# Side-chain swaps in a minibinder against a DUF3891 domain-containing protein

The target, a DUF3891 domain-containing protein, has the sequence: MIVLSHQKGWKIINQRSHGLLAAMLANQYNIELPNEILVPTLIAIAEHDDGVAETLQNKNLTQAGAPKNFDIGDGPENADLHQYHNVMELSASKSQLNALLTSMHLNFIFGDKDKIKNKQVLTFLNEQKHKRSEILKKLNVDKKYVDRLYRFVEWCDAFSLLICMDKIQAEGRKMEISESPDGDMNRTFYKSENIISVEPWVFKNDNFKVFYEYKIIEQLQFNSIKEFNEICIRTEVQRADFVLSR

The starting minibinder, of 67 residues, has the sequence: SLAEELFQKLKQLMQKYKDEGKNSRFFYRDFKDLVEKFLEENGLPPLTNEQIQDMYQVFMVIVERQQ

The two are predicted to dock like this:
Amino acid sequence: MIVLSHQKGWKIINQRSHGLLAAMLANQYNIELPNEILVPTLIAIAEHDDGVAETLQNKNLTQAGAPKNFDIGDGPENADLHQYHNVMELSASKSQLNALLTSMHLNFIFGDKDKIKNKQVLTFLNEQKHKRSEILKKLNVDKKYVDRLYRFVEWCDAFSLLICMDKIQAEGRKMEISESPDGDMNRTFYKSENIISVEPWVFKNDNFKVFYEYKIIEQLQFNSIKEFNEICIRTEVQRADFVLSR
Amino acid sequence: SLAEELFQKLKQLMQKYKDEGKNSRFFYRDFKDLVEKFLEENGLPPLTNEQIQDMYQVFMVIVERQQ
């Protein structure tokens, strides 16, 4: 979940709501993909975190009883490999392409493997490398094509996180998204309240709407994860709307 | 004090992200690395992952409310 400070408590954005926003951005991105690639890729973007988010229920609070933002983790050395095995299983049940893209995403978030000392993590990453190689052979696709496709996945994820984290600066200051599928660094900024642009422009349409759903929790500390989850379930869903404009 | 020095280094890291327009999705990883390196360089005992997580949460609340 994405957690922001909000007055007497927190703004909570579910990981699945962020994933849907990422897929809305992806569907508008001006990229020519065959239907049999585009649809699996949109699903991979929307659902790549689903298994991970569900397996973290007991770890959604800090030791101090505050909800954890998604970026707070034990790091690569202490990764819970069960959750990554689960997300790989879920992705593979959709298609081999979804499994490939999800495996590439795991490889991306683990970062520099030369800094990893945990043998179980290194074994997992080597197994993933072998699985990716096997899938590439089975699909008979060019590695450069798939690398570009993953950059598209990663770019959409990065941009959705910027919007959800409210990190786009209000003074018209341009923020880096990520390296585009074509190797350029795109930047984003507010044109006005809830109107966002991207430079260089990369979308099919000059104007389109996106959204994410969220909850406002008016309590700073929770005695248990059960209390936190019960409050979240009972809290009204709200919606943030944005316009992407050239 | 060392605590004040660490806090200023962490604020400088955050300001660098803002000044460069850098995507902050990996900020926690850089935050943790800076804390761990600072403790080691000053001969201080390492913090647990949970302690660094609590420090990060407090830091983010402080800096978000100073805006």

The site spans helices, strands and loops of the target. At the outset, the loop after binder helix 1 lies against target F108, L161, L162 and E176. On helix 2, binder Y28 rests on target D71 and I72, while binder R29 hydrogen-bonds to the backbone of target I109. Helix 3 runs from target K68 and I72 toward W10 and Q7.

All structures and effects on binding described here come from computation rather than experiment. Each variant is compared with the parent sequence, meaning the best design up to that point.

## D19->E and D54->K

For the variant with D19->E and D54->K, predicted binding stays about the same. On helix 1, binder D19 grazes target R173, whereas the glutamate grazes target E176. On helix 3, binder D54 lightly touches target T62, Q63 and A64, and the lysine finds no steady partner. The pose shifts, with binder N23 trading target L162 for F108, but without net benefit, so neither swap is kept.

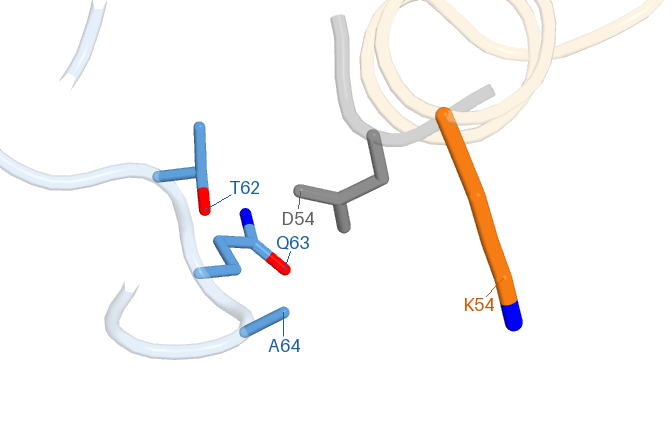
D54->K beside target T62, Q63 and A64, with the old side chain in gray, the new one in orange and target residues in blue. These views use one predicted model apiece and draw its polar contacts as dashes; the text counts only contacts that most of the models share.

## Q57->H

As a result of Q57->H, modelled affinity roughly holds. The glutamine on helix 3 hydrogen-bonds to the backbone of target P67, while histidine lies against target W10, T62 and A66. Ring packing plausibly compensates for the lost bond. The parent sequence stands.

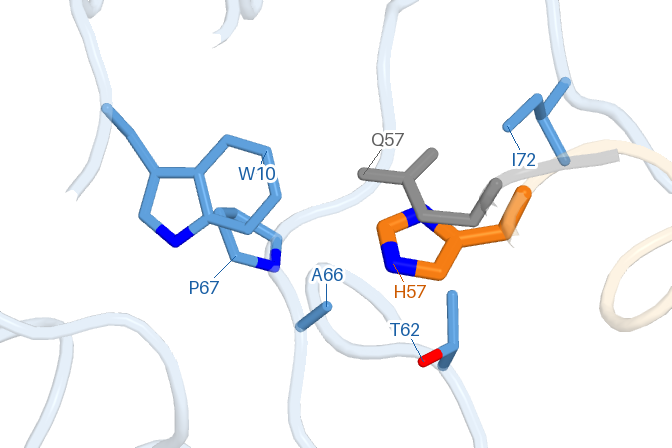
Q57->H among target W10, T62, A66 and P67.

## R29->F and Y56->F

Introducing R29->F and Y56->F into the binder lowers its predicted affinity. Binder R29 bonds to the backbone of target I109, and binder Y56 bonds to target D71 while resting on D71 and I72. A phenylalanine side chain can supply neither hydrogen bond, which may explain the decline. The variant has no reliable pose, however, and neither swap can be blamed alone.

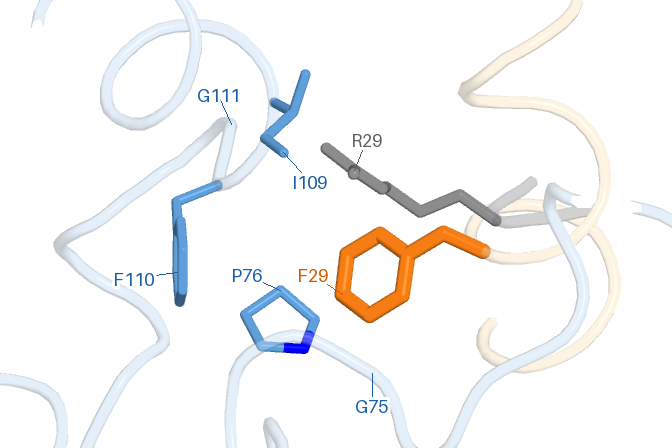
R29->F near target G75, P76, I109 and F110.

## D19->S, N49->Y and D54->E

Per the model, combining D19->S, N49->Y and D54->E probably lowers affinity. The original residues are peripheral: binder D19 brushes target R173, binder N49 skirts target D74 and N78, and binder D54 lies by target T62 to A64. The variant cannot be placed with confidence, and these light contacts do not explain the loss.

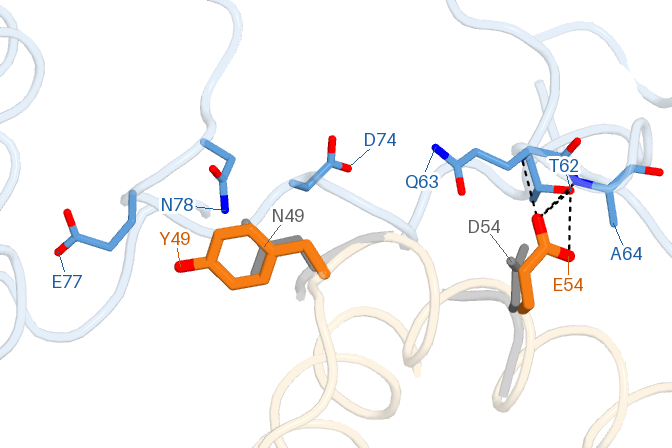
D54->E and N49->Y with target T62, Q63, A64, D74 and N78.

## D19->R, E50->D and Q53->Y

For the variant with D19->R, E50->D and Q53->Y, binding is predicted to deteriorate sharply. Binder D19 and E50 hardly reach the target, but binder Q53, on helix 3, hydrogen-bonds to target K68 and D74 and leans on I72. A bulky tyrosine may fit poorly among those polar partners, although the accompanying swaps and an uncertain pose leave this unproven.

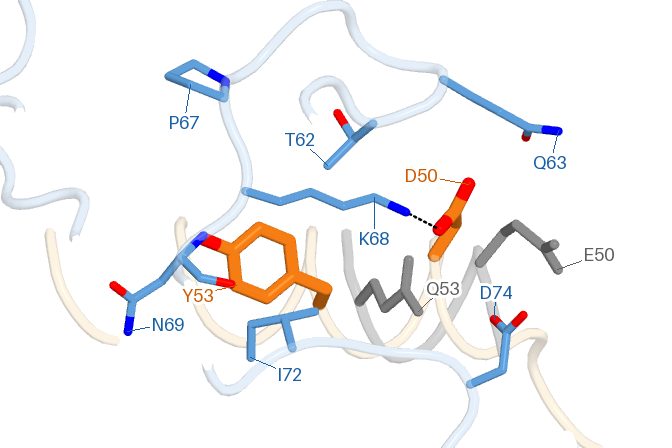
Q53->Y and E50->D with target Q63, K68, I72 and D74.

## D19->P, Y28->E and D54->T

As a result of D19->P, Y28->E and D54->T, computed affinity falls steeply. No dependable pose emerges, but the parent sequence suggests possible causes. Glutamate at binder position 28 removes the ring that covers target D71 and I72 and would bring a negative charge near that aspartate. Proline may also disturb helix 1.

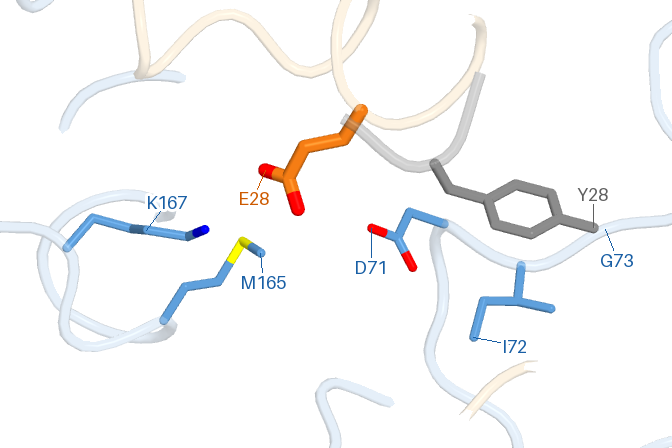
Y28->E beside target D71, I72 and G73.

## Q57->K

Introducing Q57->K greatly lowers the binder's expected affinity. This swap is made alone, so the loss belongs to position 57, although the variant's placement is unresolved. Glutamine bonds to the backbone of target P67, and histidine does about as well by packing on target W10, T62 and A66. The inference is that this niche accepts neutral polar groups but accommodates a long, charged side chain poorly.

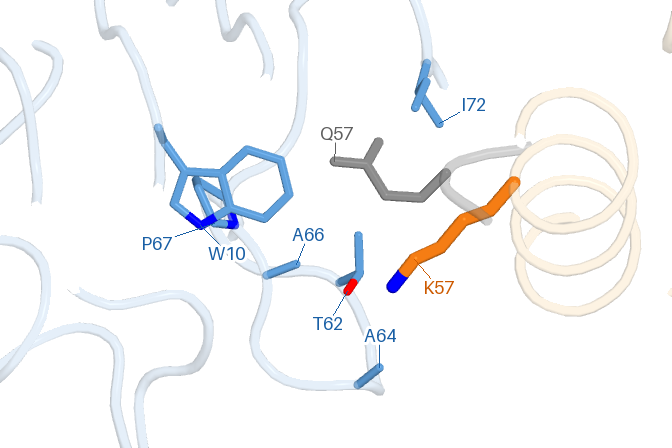
Q57->K among target W10, T62, A66 and P67.

## K22->E and Y28->R

Per the model, K22->E with Y28->R probably lowers affinity by a wide margin. Binder K22, in the loop, only skims target M175 and E176, and a glutamate there could repel E176. Arginine at binder position 28 might seem suited to target D71, yet it sacrifices the aromatic packing, and no convincing pose results. The starting design remains the parent sequence.

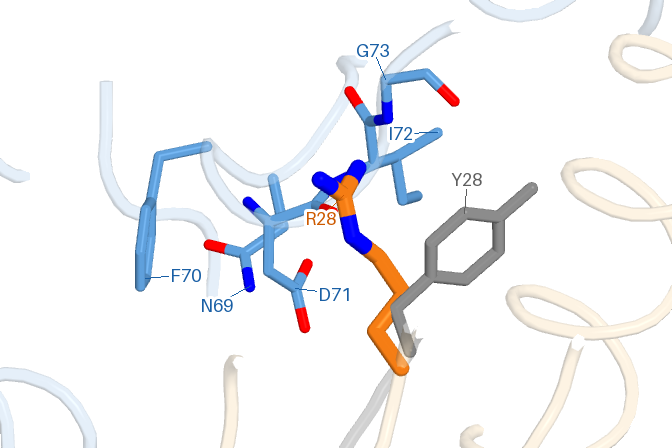
Y28->R near target F70, D71 and I72, with the variant laid onto the earlier design's pose.

## K11->L, S24->L and L39->V

For the variant with K11->L, S24->L and L39->V, predicted binding improves. Binder S24, in the loop, scarcely meets target M165 and K167, whereas leucine packs against K167, presumably along its aliphatic stem. Binder positions 11 and 39 have no steady target contact before or after. Elsewhere, binder Q57 gains packing on target A66, while binder K18 and N23 lose hydrogen bonds to target Q169 and I177, respectively.

The loop leucine offers the most direct explanation, but the other swaps could act through the binder's fold. All three enter the parent sequence.

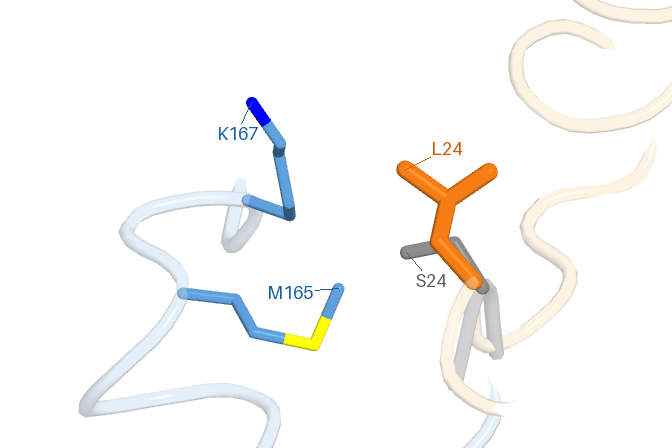
S24->L beside target M165 and K167.

## D19->G, D54->N and R65->Y

As a result of D19->G, D54->N and R65->Y, modelled affinity decreases. In the current parent sequence, binder D54 and R65 hydrogen-bond to the target backbone at A64 and Q7, respectively. Asparagine keeps only a glancing contact and tyrosine has no lasting one, while position 19 still grazes target R173. Binder Q57, V61 and E64 also lose contacts with target A66, W10 and S5, suggesting that helix 3 loosens. The swaps are dropped.

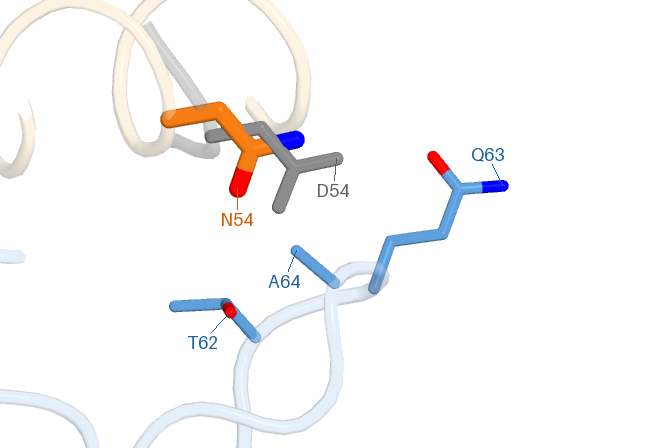
D54->N beside target T62, Q63 and A64.

## K18->Q

Introducing K18->Q into the binder raises its predicted affinity. The lysine on helix 1 barely reaches target Q169 and R173, whereas glutamine settles on target M175. The adjoining loop rearranges its bonds: binder N23 leaves the backbone of target A158 for target E154 and D157, and binder R25 loses its salt bridge to target E154. Better packing and the removal of a positive charge near target R173 may both contribute. This variant becomes the parent sequence.

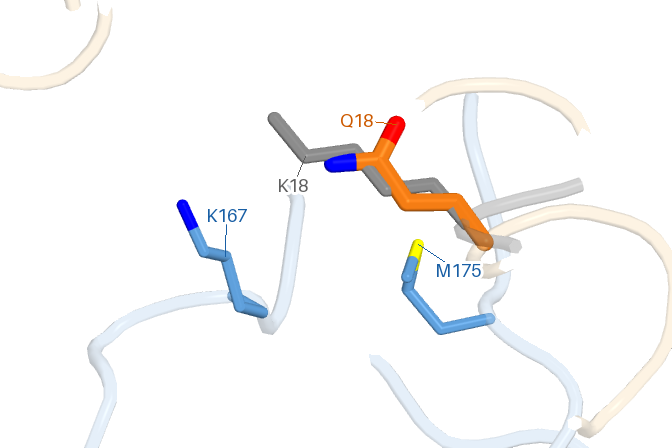
K18->Q near target K167 and M175, with the old binder laid onto the new pose.

## Q18->E

Per the model, Q18->E probably leaves affinity about where it is. Glutamate preserves the packing on target M175 and adds a salt bridge with target R173. The cost of stripping water from the charges may offset their attraction. Glutamine is retained.

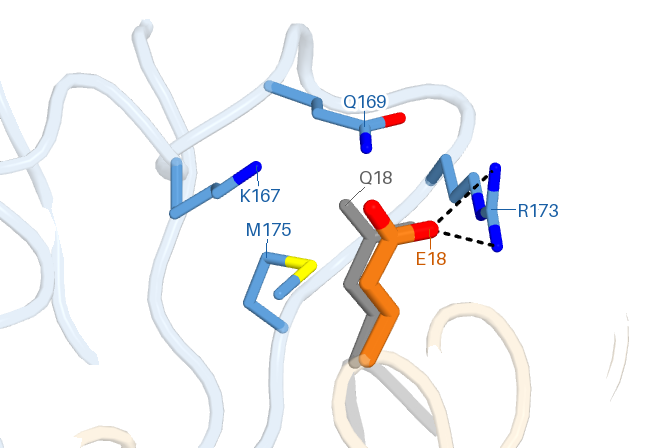
Q18->E among target K167, Q169, R173 and M175.

## N23->Y and L24->S

For the variant with N23->Y and L24->S, binding is predicted to improve. Binder N23 touches target F108 and A158 and bonds to E154 and D157, while binder L24 by now lies against target L161, L162, M165 and K167. After the swaps the pose shifts: tyrosine packs on target L162 and K167, and serine has no steady contact. Binder K22 now rests on target E176, binder G21 pairs with that residue backbone to backbone, and binder R25 gains a salt bridge to target D74. Binder Q18 leaves target M175.

Tyrosine appears to take over part of the leucine's packing role, although the swaps are not separated. Both are carried forward.

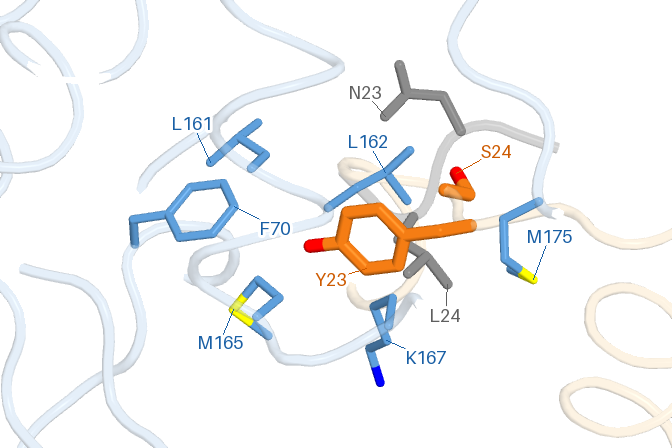
N23->Y and L24->S near target L161, L162, M165 and K167, with the old binder laid onto the new pose.

## G21->N and Y23->D

As a result of G21->N and Y23->D, computed affinity drops sharply. Binder N21 touches target E176 but lacks glycine's backbone pairing with it. Aspartate gives up the tyrosine's packing on target L162 and K167 and sits close to the like-charged target E154. Binder R25 also switches from target D74 to E154. Lost packing, repulsion and a changed loop shape are all plausible causes, and the parent sequence stands.

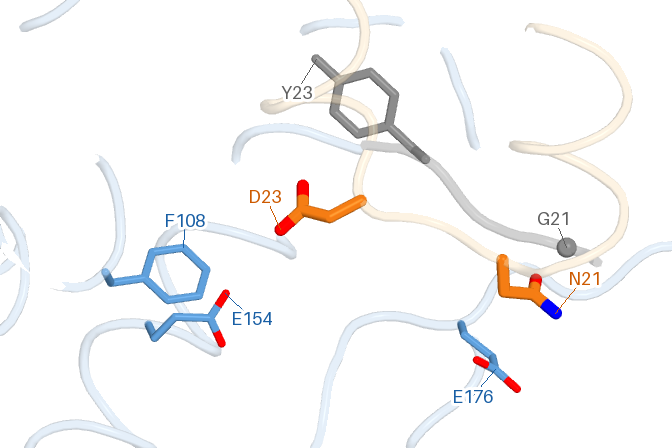
Y23->D and G21->N near target F108, E154 and E176, with the old binder laid onto the new pose.

## Y23->N, R29->D and K32->R

Introducing Y23->N, R29->D and K32->R greatly lowers predicted affinity. Asparagine keeps contact with target L162 and bonds to the backbone of target I177, but no longer packs on target K167. On helix 2, binder R29 donates hydrogen bonds to the backbone of target D74 and I109, which aspartate cannot do, and position 29 disengages. The salt bridge from binder K32 to target E77 gives way to an arginine that merely brushes target G73 and G75. The helix 2 losses may matter most, but no swap is isolated, and none is kept.

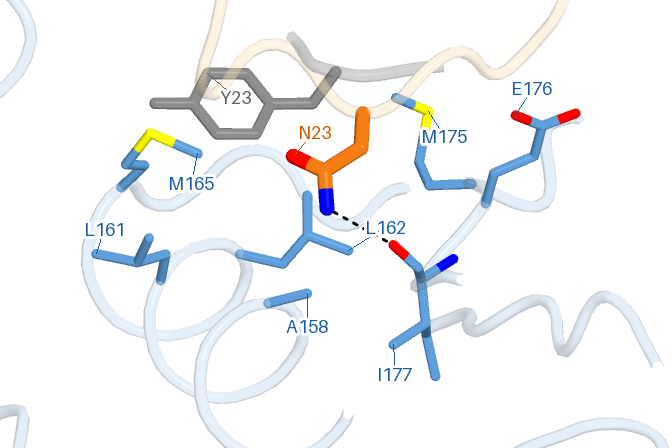
Y23->N among target A158, L161, L162 and I177.

## The resulting design

The best design overall is the N23->Y and L24->S variant: SLAEELFQKLLQLMQKYQDEGKYSRFFYRDFKDLVEKFVEENGLPPLTNEQIQDMYQVFMVIVERQQ

It differs from the start by K11->L, K18->Q, N23->Y and L39->V, with position 24 back at serine. Its interface is modelled with confidence, and it is predicted to bind far better than the starting design.

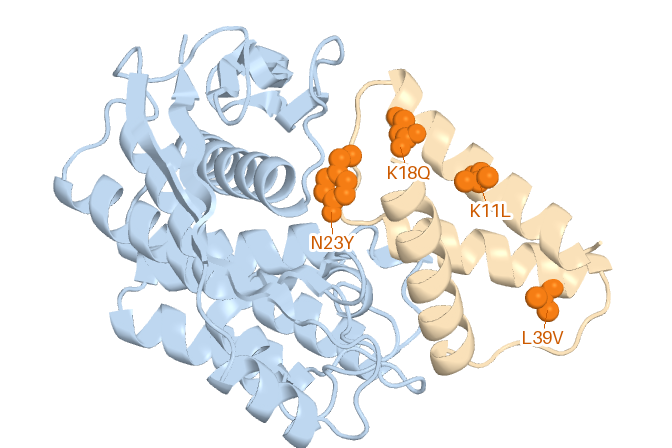
The whole final complex, with the target in pale blue, the binder in pale orange and side chains that differ from the start as orange spheres.

## What this target wants from a binder

In the binder loop, the predictions favor a large side chain with nonpolar surface against target L162 and K167, best supplied here by Y23 alongside S24. Around it, binder G21 pairs with the backbone of target E176, binder R25 bridges to target D74 and D157, and binder F26 covers target F108 and I109, although positions 25 and 26 are never varied.

On the helices, they favor tyrosines at binder positions 28 and 56 over target D71 and I72, arginine at 29 for the target backbone, and lysine at 32 for target E77. Binder Q53, D54, E64 and R65 supply hydrogen bonds along helix 3, while binder V61 and glutamine or histidine at 57 meet target W10. At binder position 18, glutamine is preferred to lysine, and glutamate does about as well as glutamine.

The clearest thing to avoid is lysine at binder position 57. With less certainty, because the swaps come in groups, the predictions also disfavor aspartate at 23 or 29, either charge at 28, and aromatic replacements for the hydrogen-bonding side chains at 29, 53 and 65.